Antibody swaps against an acyl carrier protein from Planctomycetota

Target sequence: MMADEIRQAVRTHLLEDVLAGEDPSNLTDDMPLRTSGIIDSMGVIRLTGFLEQRFGIRVEAHETGVENTDTVDAIVSFVESKAD

Starting antibody Fv, heavy and light chains each numbered sequentially: VH: QVQLQQSGTELMRPGASVKISCKAFGYSFTFSHINWMKQRPGQGLDWIGYILPLNGVTTNNRKFKGKATLTVDRSSSTAYMELSSLTSEDSAVYYCARQAPSTMSFDYWGQGTLVTVSA VL: DIVLTQSPTYLAVSLGQRATISCRASESVLYLGKNYMHWYQQKPGQPPKLLIYRASNLESGIPARFSGSGSRTDFTLTINPVETDDVATYYCQQNRLMISTFGSGTKLEIK

Computed backbone of the complex, before any changes:
């Protein structure tokens, strides 16, 4: 599974969910999402469901911390670590 | 051109409330937190809190809980801070600043609003 | 809250020499591989102006004689060479996890 394929899918999800109607260039891959308040706990639940369905991975509750979900970069790295 | 324009000087009496505005120009207002700072004459900077225009989420420094209320009007690209129950300790210059979305630094600041509370 | 201790409080430097300002944080400001420490210059009657973001990145339009270094808890702003335009107060500021604190400031003077 290619990192750029994962990145594109994650970006599309965010731009269709919490960032609906925003210019895609306003979402940078190092921008904090959770700690900034852009996505809330329900947004994290929707994100993890998306990741599980799209990439066929299992996300455990203890893995949904900010270290894995706070930026697009972190989310991509997390998915890569799970998709073996 | 990115610019933050604050409302003018406020001369207030103790016990009153004041609302300071910060109008944003030249960038997408929605994604950048507006942070507020207090600076008393000859002293350092105190962080008051921020508001995210996207959804109105705020966080205040505990020191200012109950003192400062942060709001936004997205249609006018304007952030507001209301200071309640004014005392002489609230006499200061107040700044708004844009938080850059990626770097999180305060890259553009308003010119400051002087609030003077006289007995 | 992360307490920032700046030293010195006052700094007198000869024109053309190096000025070094220290900022020490009570806890690491590192988050996801980045140090959320920023430096500002403030002249009387003006708002602060961003100089350095995330420890070591020079803000656009700031002269290259300003530089930042450090990691985790120990940070330094360097001005080399010092010019008359640099007479100001300098503040460090951290905002790891969106909670900001400022150092108490360092006043730079030309001796």
């Amino acid at each position: 599974m290619m990192a750029d394929e994962i990145r594109q899918a994650v970006r599309t999800h965010l731009l269709e969910d919490v960032l609906a109607g925003e210019d895609p260039s306003n979402l940078t891959d190092d921008m904090p999402l959770r700690t900034s308040g852009i996505i809330d706990s329900m947004g994290v639940i929707r994100l993890t469901g998306f990741l599980e369905q799209r990439f066929g991975i299992r996300v455990e509750a203890h893995e949904t911390g900010v270290e894995n979900t706070d930026t697009v970069d972190a989310i991509v790295s997390f998915v890569e670590s799970k998709a073996d | 051109q990115v610019q933050l324009q604050q409302s003018g000087t406020e001369l207030m009496r103790p016990g009153a409330s004041v609302k300071i505005s910060c109008k944003a120009f030249g960038y997408s207002f929605t994604f950048s937190h507006i942070n507020w700072m207090k600076q008393r004459p000859g002293q350092g900077l105190d962080w008051i809190g921020y508001i995210l225009p996207l959804n109105g989420v705020t966080t205040n420094n505990r020191k200012f809980k109950g003192k400062a209320t942060l709001t936004v009007d997205r249609s006018s690209s304007t952030a507001y801070m209301e200071l309640s129950s004014l005392t002489s300790e609230d006499s200061a210059v107040y700044y708004c600043a844009r938080q850059a979305p990626s770097t999180m630094s305060f890259d553009y600041w308003g010119q400051g609003t002087l609030v003077t509370v006289s007995a | 809250d992360i307490v920032l201790t700046q030293s010195p409080t006052y700094l007198a430097v000869s024109l053309g020499q190096r000025a070094t300002i220290s900022c020490r944080a009570s806890e690491s400001v590192l988050y996801l591989g980045k140090n959320y420490m920023h430096w500002y210059q403030q002249k009387p009657g003006q708002p602060p102006k961003l100089l350095i973001y995330r420890a070591s990145n020079l803000e656009s339009g700031i002269p290259a004689r300003f530089s930042g270094s450090g990691s985790r808890t120990d940070f330094t702003l360097t001005i080399n060479p010092v010019e008359t335009d640099d007479v100001a107060t300098y503040y460090c500021q951290q905002n790891r996890l969106m909670i900001s604190t400022f150092g108490s400031g360092t006043k730079l003077e030309i001796k």

Every structure and every effect on binding here is a computed prediction, not a measurement.

What affinity change is expected from heavy F31R?

Result: A large decrease. In CDR-H1, heavy Phe31 rests against target Leu19, Glu22 and Asn26. With arginine, the antibody cannot be placed reliably. Despite the nearby glutamate, a long, charged side chain seems a poor substitute for a nonpolar one.

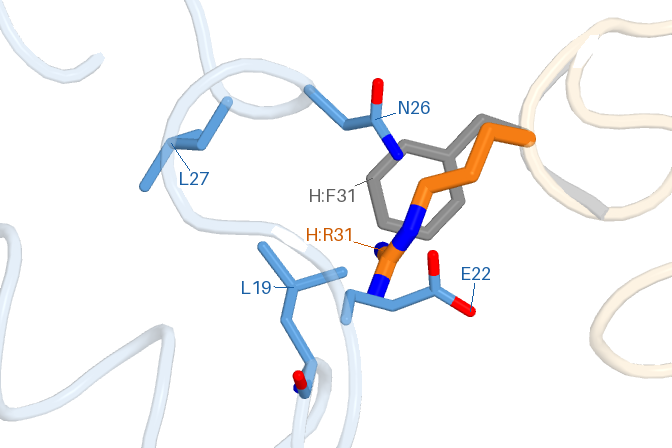
Heavy F31R laid onto the earlier design's pose near target Leu19, Glu22 and Asn26, with the old side chain gray, the new one orange and target residues blue. Only one of the repeated predictions is pictured each time, with dashes for its possible hydrogen bonds; some don't hold up in repeat predictions, and the text doesn't count them.

Is heavy L52F predicted to disrupt association with the target?

Result: Yes, severely. Heavy Leu52 in CDR-H2 makes a hydrophobic contact with target Ile38, while the phenylalanine variant has no dependable binding arrangement. The ring is also hydrophobic, so its shape may be the problem.

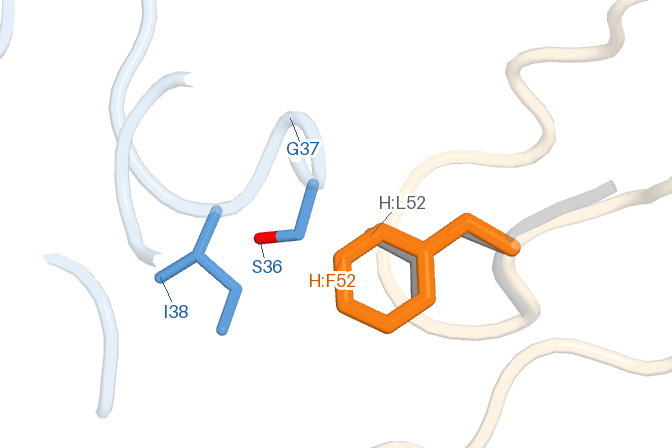
Heavy L52F with target Ser36, Gly37 and Ile38.

Claim: heavy Y50R improves predicted binding over the current lead. Agree or disagree?

Result: Disagree; it is expected to bind worse. Heavy Tyr50 in CDR-H2 only grazes target Thr35, yet arginine leaves the complex uncertain. So light a contact hardly explains the loss; perhaps the ring supports neighboring loops.

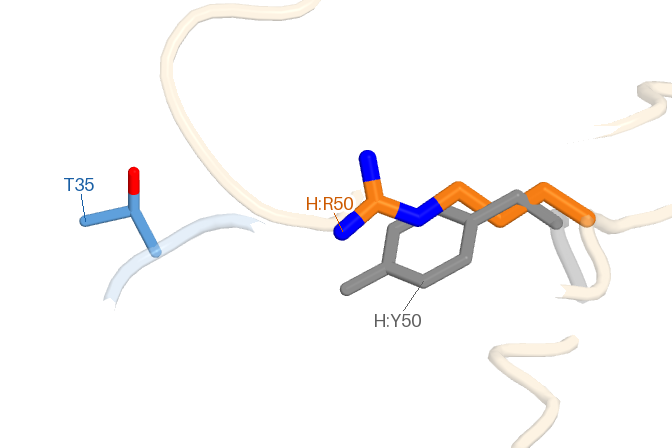
Heavy Y50R with target Thr35.

How is affinity expected to change with heavy T30S?

Result: Hardly at all. Threonine and serine both just brush target Glu22 from CDR-H1, suggesting that the methyl group is dispensable. Heavy Ser28 gains a hydrogen bond to target Asn26, while light Met98 loses touch with target Thr35. The starting design stays ahead.

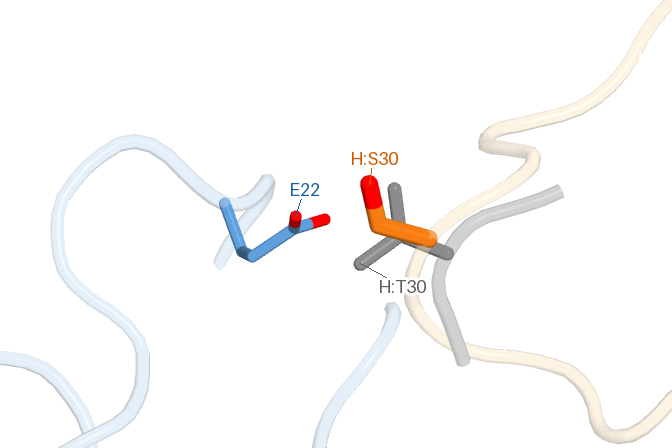
Heavy T30S with target Glu22.

Does heavy F31I disrupt the modelled association?

Result: No, it strongly promotes it, and this variant becomes the current lead. Isoleucine keeps the ring's contacts with target Glu22 and Asn26 but gives up Leu19. Heavy Thr30 gains a hydrogen bond to target Glu22, and light Leu32 meets target Val66. The gain comes despite light Tyr31 letting go of target Asp70 and light Arg54 losing its salt bridge to target Asp30. A compact nonpolar side chain may let CDR-H1 sit better.

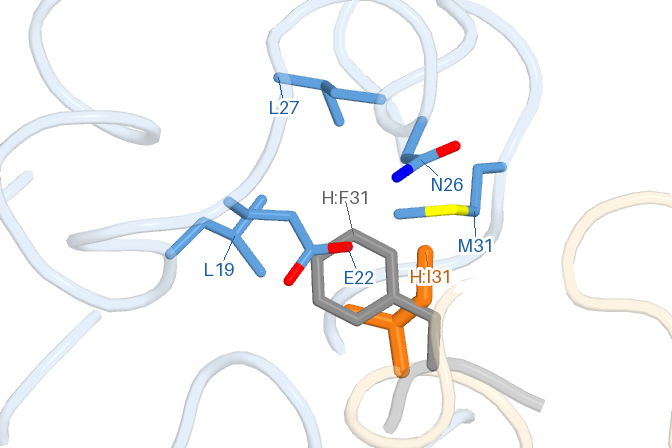
Heavy F31I with target Leu19, Glu22 and Asn26.

Claim: the heavy L54D variant is predicted to outbind the current lead. Agree or disagree?

Result: Disagree; it is expected to bind far worse. Heavy Leu54 in CDR-H2 lies against target Ile38. Aspartate loses that contact and only skims target Val18. A short, charged group probably pays to shed water beside this hydrophobic patch and gets little back.

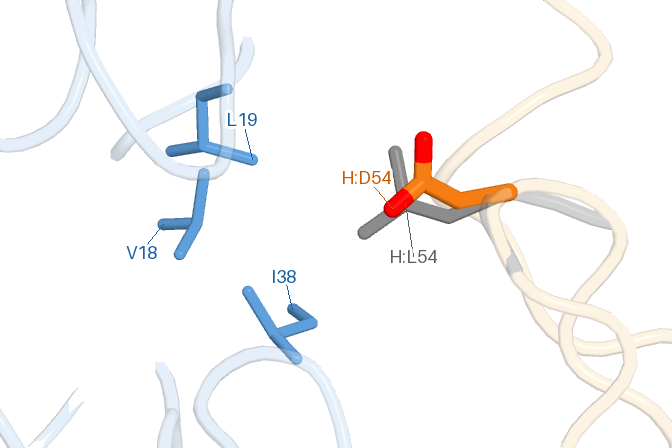
Heavy L54D with target Val18, Leu19 and Ile38.

What is the expected affinity change for heavy P101N?

Result: A decrease. Like the proline in CDR-H3, asparagine contacts target Met31, and it adds a hydrogen bond to the backbone of target Asn26. However, heavy Ser102 loses its hydrogen bonds to target Thr28 and Asp30. Proline's rigidity may help hold this loop in shape.

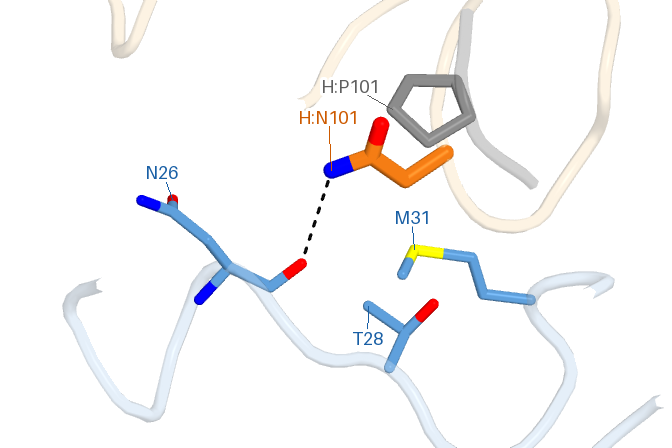
Heavy P101N with target Asn26, Thr28 and Met31.

Is heavy L54M predicted to disrupt association?

Result: No, it is about unchanged, and the lead keeps leucine. Methionine preserves the contact with target Ile38 that aspartate lost, supporting a need for hydrophobic character. Elsewhere, light Tyr31 and Arg54 regain their target partners while heavy Ser102 loses its hydrogen bonds.

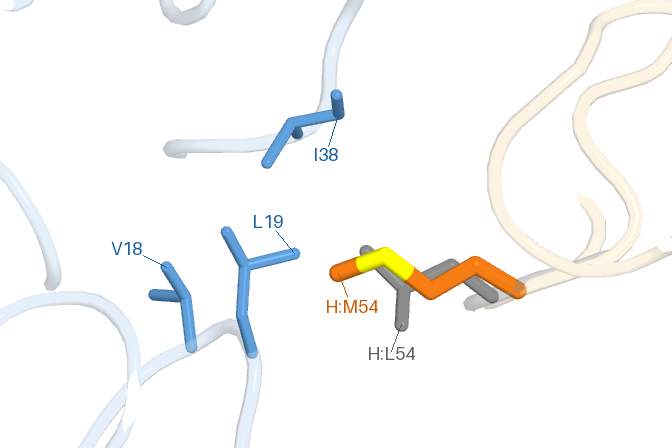
Heavy L54M with target Val18, Leu19 and Ile38.

Claim: light L32N makes a better predicted binder than the current lead. Agree or disagree?

Result: Disagree; they are about equal. Light Leu32 in CDR-L1 touches target Val66 and Asp70, whereas asparagine finds no lasting partner. Those contacts apparently contribute little, and leucine stays.

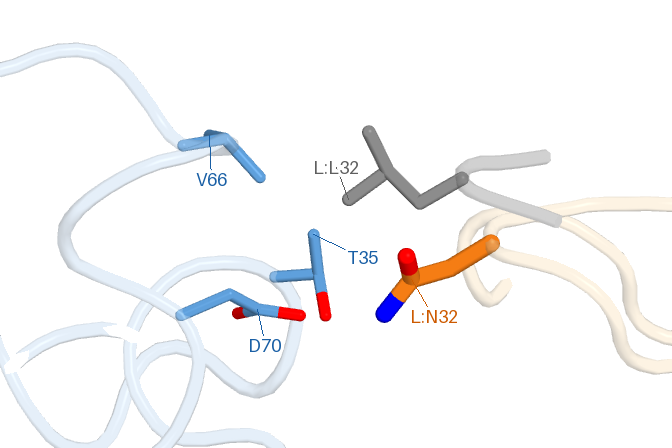
Light L32N with target Thr35, Val66 and Asp70.

What should heavy S102T do to predicted affinity?

Result: Increase it, and the swap joins the lead. In CDR-H3, serine hydrogen-bonds to target Thr28 and Asp30. Threonine keeps the bond to Thr28 and nestles against Asp30 instead. Heavy Met104 also reaches target Ser36, and light Met98 meets target Thr35 as light Tyr31 leaves it. The added methyl may snug the fit while the hydroxyl keeps working.

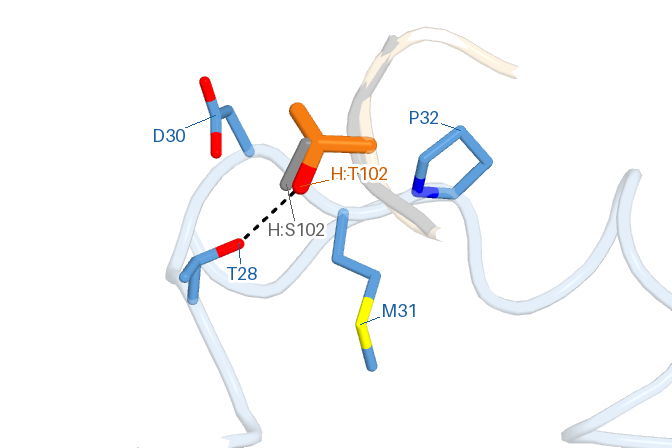
Heavy S102T with target Thr28, Asp30, Met31 and Pro32.

Does light L32F disrupt the computed association?

Result: Yes, greatly. The ring leaves target Val66, keeps Asp70 and reaches Glu67 and Ala74. Light Tyr31 gains a hydrogen bond to target Asp70 and light Lys34 a salt bridge to target Asp30, but heavy Thr102 and Met104 lose their contacts with target Asp30 and Ser36, respectively. Since asparagine was tolerated, the likely trouble is bulk shifting the interface.

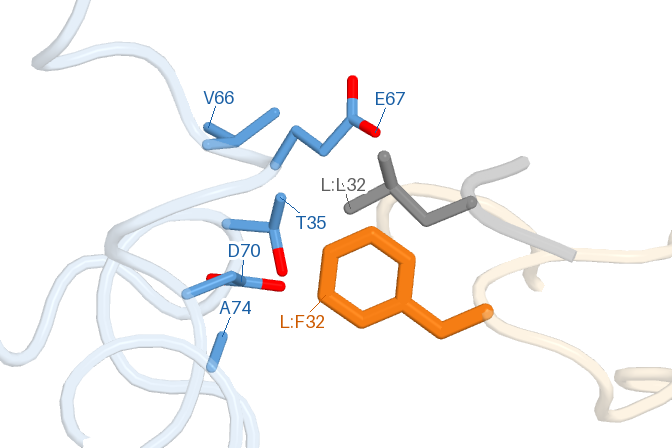
Light L32F with target Val66, Glu67, Asp70 and Ala74.

Claim: light L32I is expected to bind better than the current lead. Agree or disagree?

Result: Disagree; it is roughly level, so leucine remains. Isoleucine keeps target Val66 and drops Asp70, with no changes elsewhere. This fits a position that accepts various mid-sized side chains.

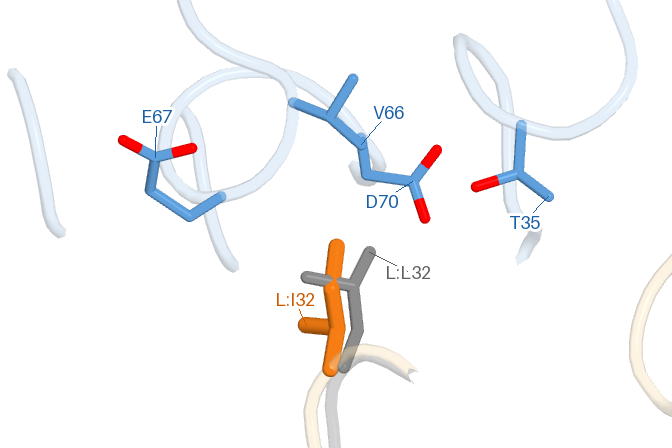
Light L32I with target Val66, Glu67 and Asp70.

What affinity change is predicted for heavy L52G?

Result: A large decrease. Glycine removes the side chain that meets target Ile38, and no trustworthy complex emerges. Taken with phenylalanine, this suggests a space that must be filled without being crowded.

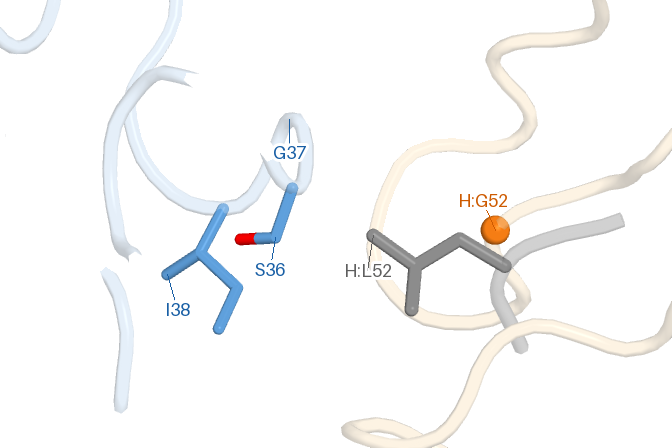
Heavy L52G with target Ser36, Gly37 and Ile38.

Is heavy V57L expected to disrupt association?

Result: No, it promotes it, and the swap is carried forward. Heavy Val57 in CDR-H2 has no consistent contact with the target, while the longer leucine reaches target Gly37. Glycine leaves its backbone exposed, offering a surface that the extra reach can plausibly cover.

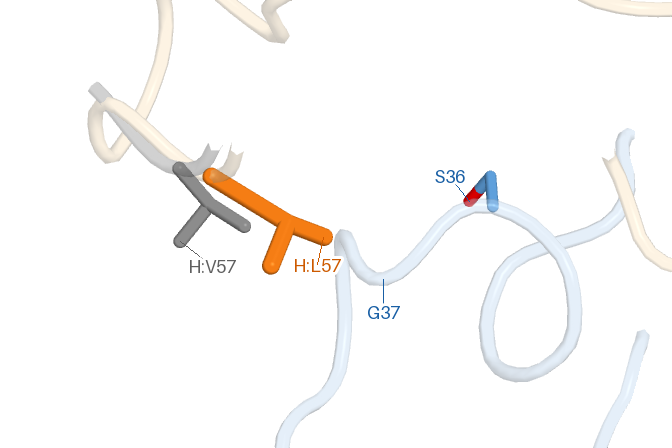
Heavy V57L with target Ser36 and Gly37.

Claim: heavy S28E strengthens predicted binding relative to the current lead. Agree or disagree?

Result: Disagree; it is expected to bind worse. Heavy Ser28 in CDR-H1 hydrogen-bonds to target Glu22. Glutamate bonds to target Asn26 instead and brings a negative charge near Glu22, which loses contact with heavy Ile31. Repulsion probably outweighs the additions, including a salt bridge from heavy Arg74 to that same target glutamate.

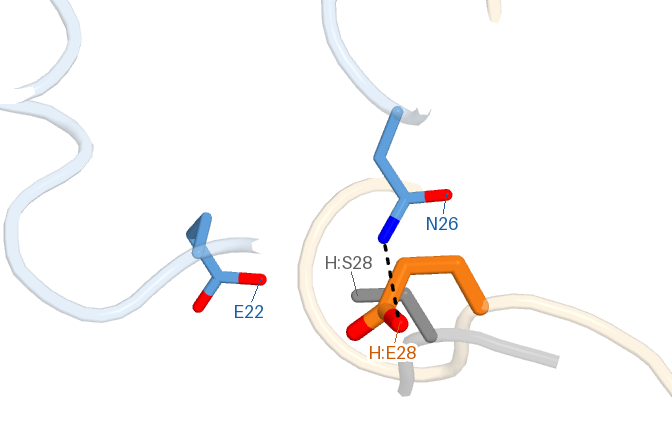
Heavy S28E with target Glu22 and Asn26.

How is affinity expected to respond to heavy T102S?

Result: With no change to speak of, so threonine stays. Serine keeps the hydrogen bond to target Thr28 and restores the one to Asp30. This round reverses an earlier gain without a matching loss, now with heavy Leu57 present. The contacts do not explain why, so threonine's advantage is uncertain.

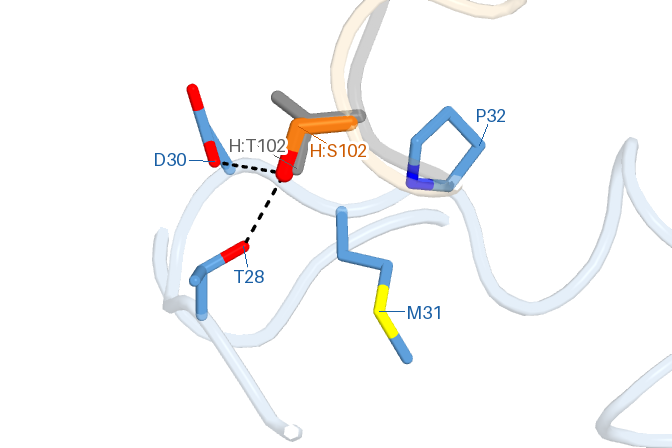
Heavy T102S with target Thr28, Asp30, Met31 and Pro32.

Does light R96K disrupt the predicted association?

Result: No, it is essentially unaffected, and arginine is kept. Neither side chain engages the target steadily from this CDR-L3 position, and the positive charge is conserved.

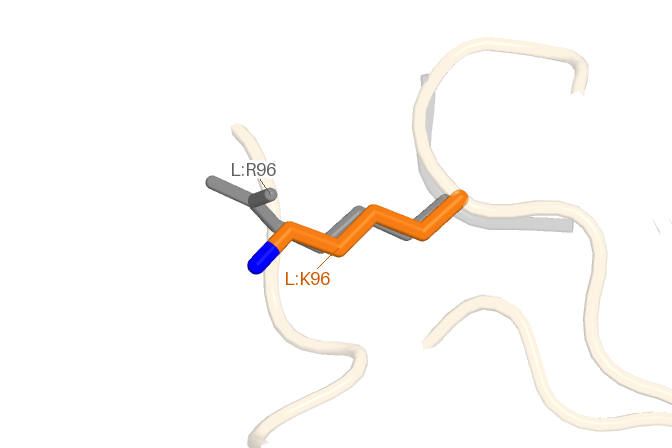
Light R96K, with no target residue close enough to draw.

Claim: the heavy L52I variant is a better predicted binder than the current lead. Agree or disagree?

Result: Disagree; it is expected to bind far worse. Isoleucine contacts target Gly37 in place of Ile38. It matches leucine in size but branches closer to the backbone, so exact shape appears to matter here.

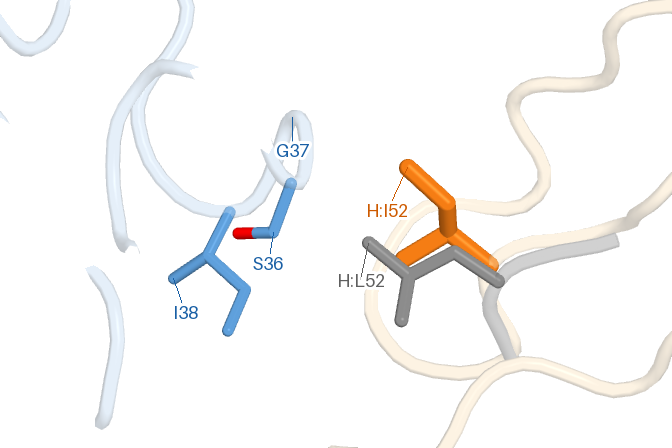
Heavy L52I with target Ser36, Gly37 and Ile38.

The best design overall carries heavy F31I/V57L/S102T. It has a confidently modelled interface and is predicted to bind far better than the start.

Final sequence: VH: QVQLQQSGTELMRPGASVKISCKAFGYSFTISHINWMKQRPGQGLDWIGYILPLNGLTTNNRKFKGKATLTVDRSSSTAYMELSSLTSEDSAVYYCARQAPTTMSFDYWGQGTLVTVSA VL: DIVLTQSPTYLAVSLGQRATISCRASESVLYLGKNYMHWYQQKPGQPPKLLIYRASNLESGIPARFSGSGSRTDFTLTINPVETDDVATYYCQQNRLMISTFGSGTKLEIK

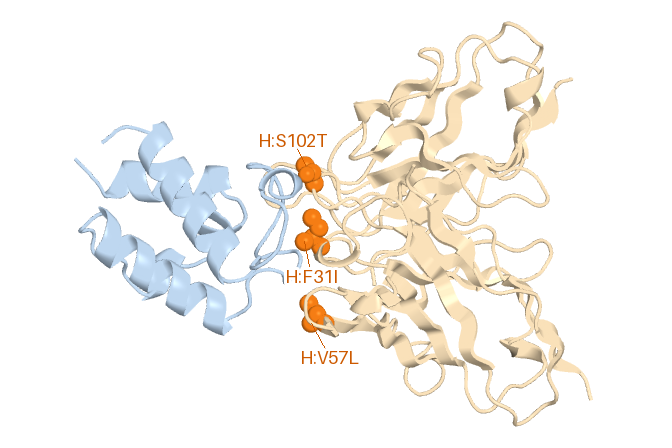
The whole final complex, with the target pale blue, the binder pale orange and side chains that differ from the start as orange spheres.

What does this target want from a binder? The predictions favor a well-fitted nonpolar cover for the target loop from Ser36 to Ile38: leucine specifically at heavy 52, leucine or methionine at heavy 54, and leucine's reach at heavy 57. Heavy His33 and Asn55, never varied, hydrogen-bond to that loop's backbone.

Near target Glu22 and Asn26, they favor compact isoleucine at heavy 31, with small hydroxyl side chains at heavy 28 and 30. Near target Thr28, Asp30 and Met31, they favor proline at heavy 101 and threonine or serine at heavy 102. Light 32, facing the target helix around Val66, is more forgiving.

They disfavor negative charge at heavy 28 or 54, arginine at heavy 31 or 50, and phenylalanine at heavy 52 or light 32. Extra hydrogen bonds and salt bridges alone do not reliably improve predicted binding.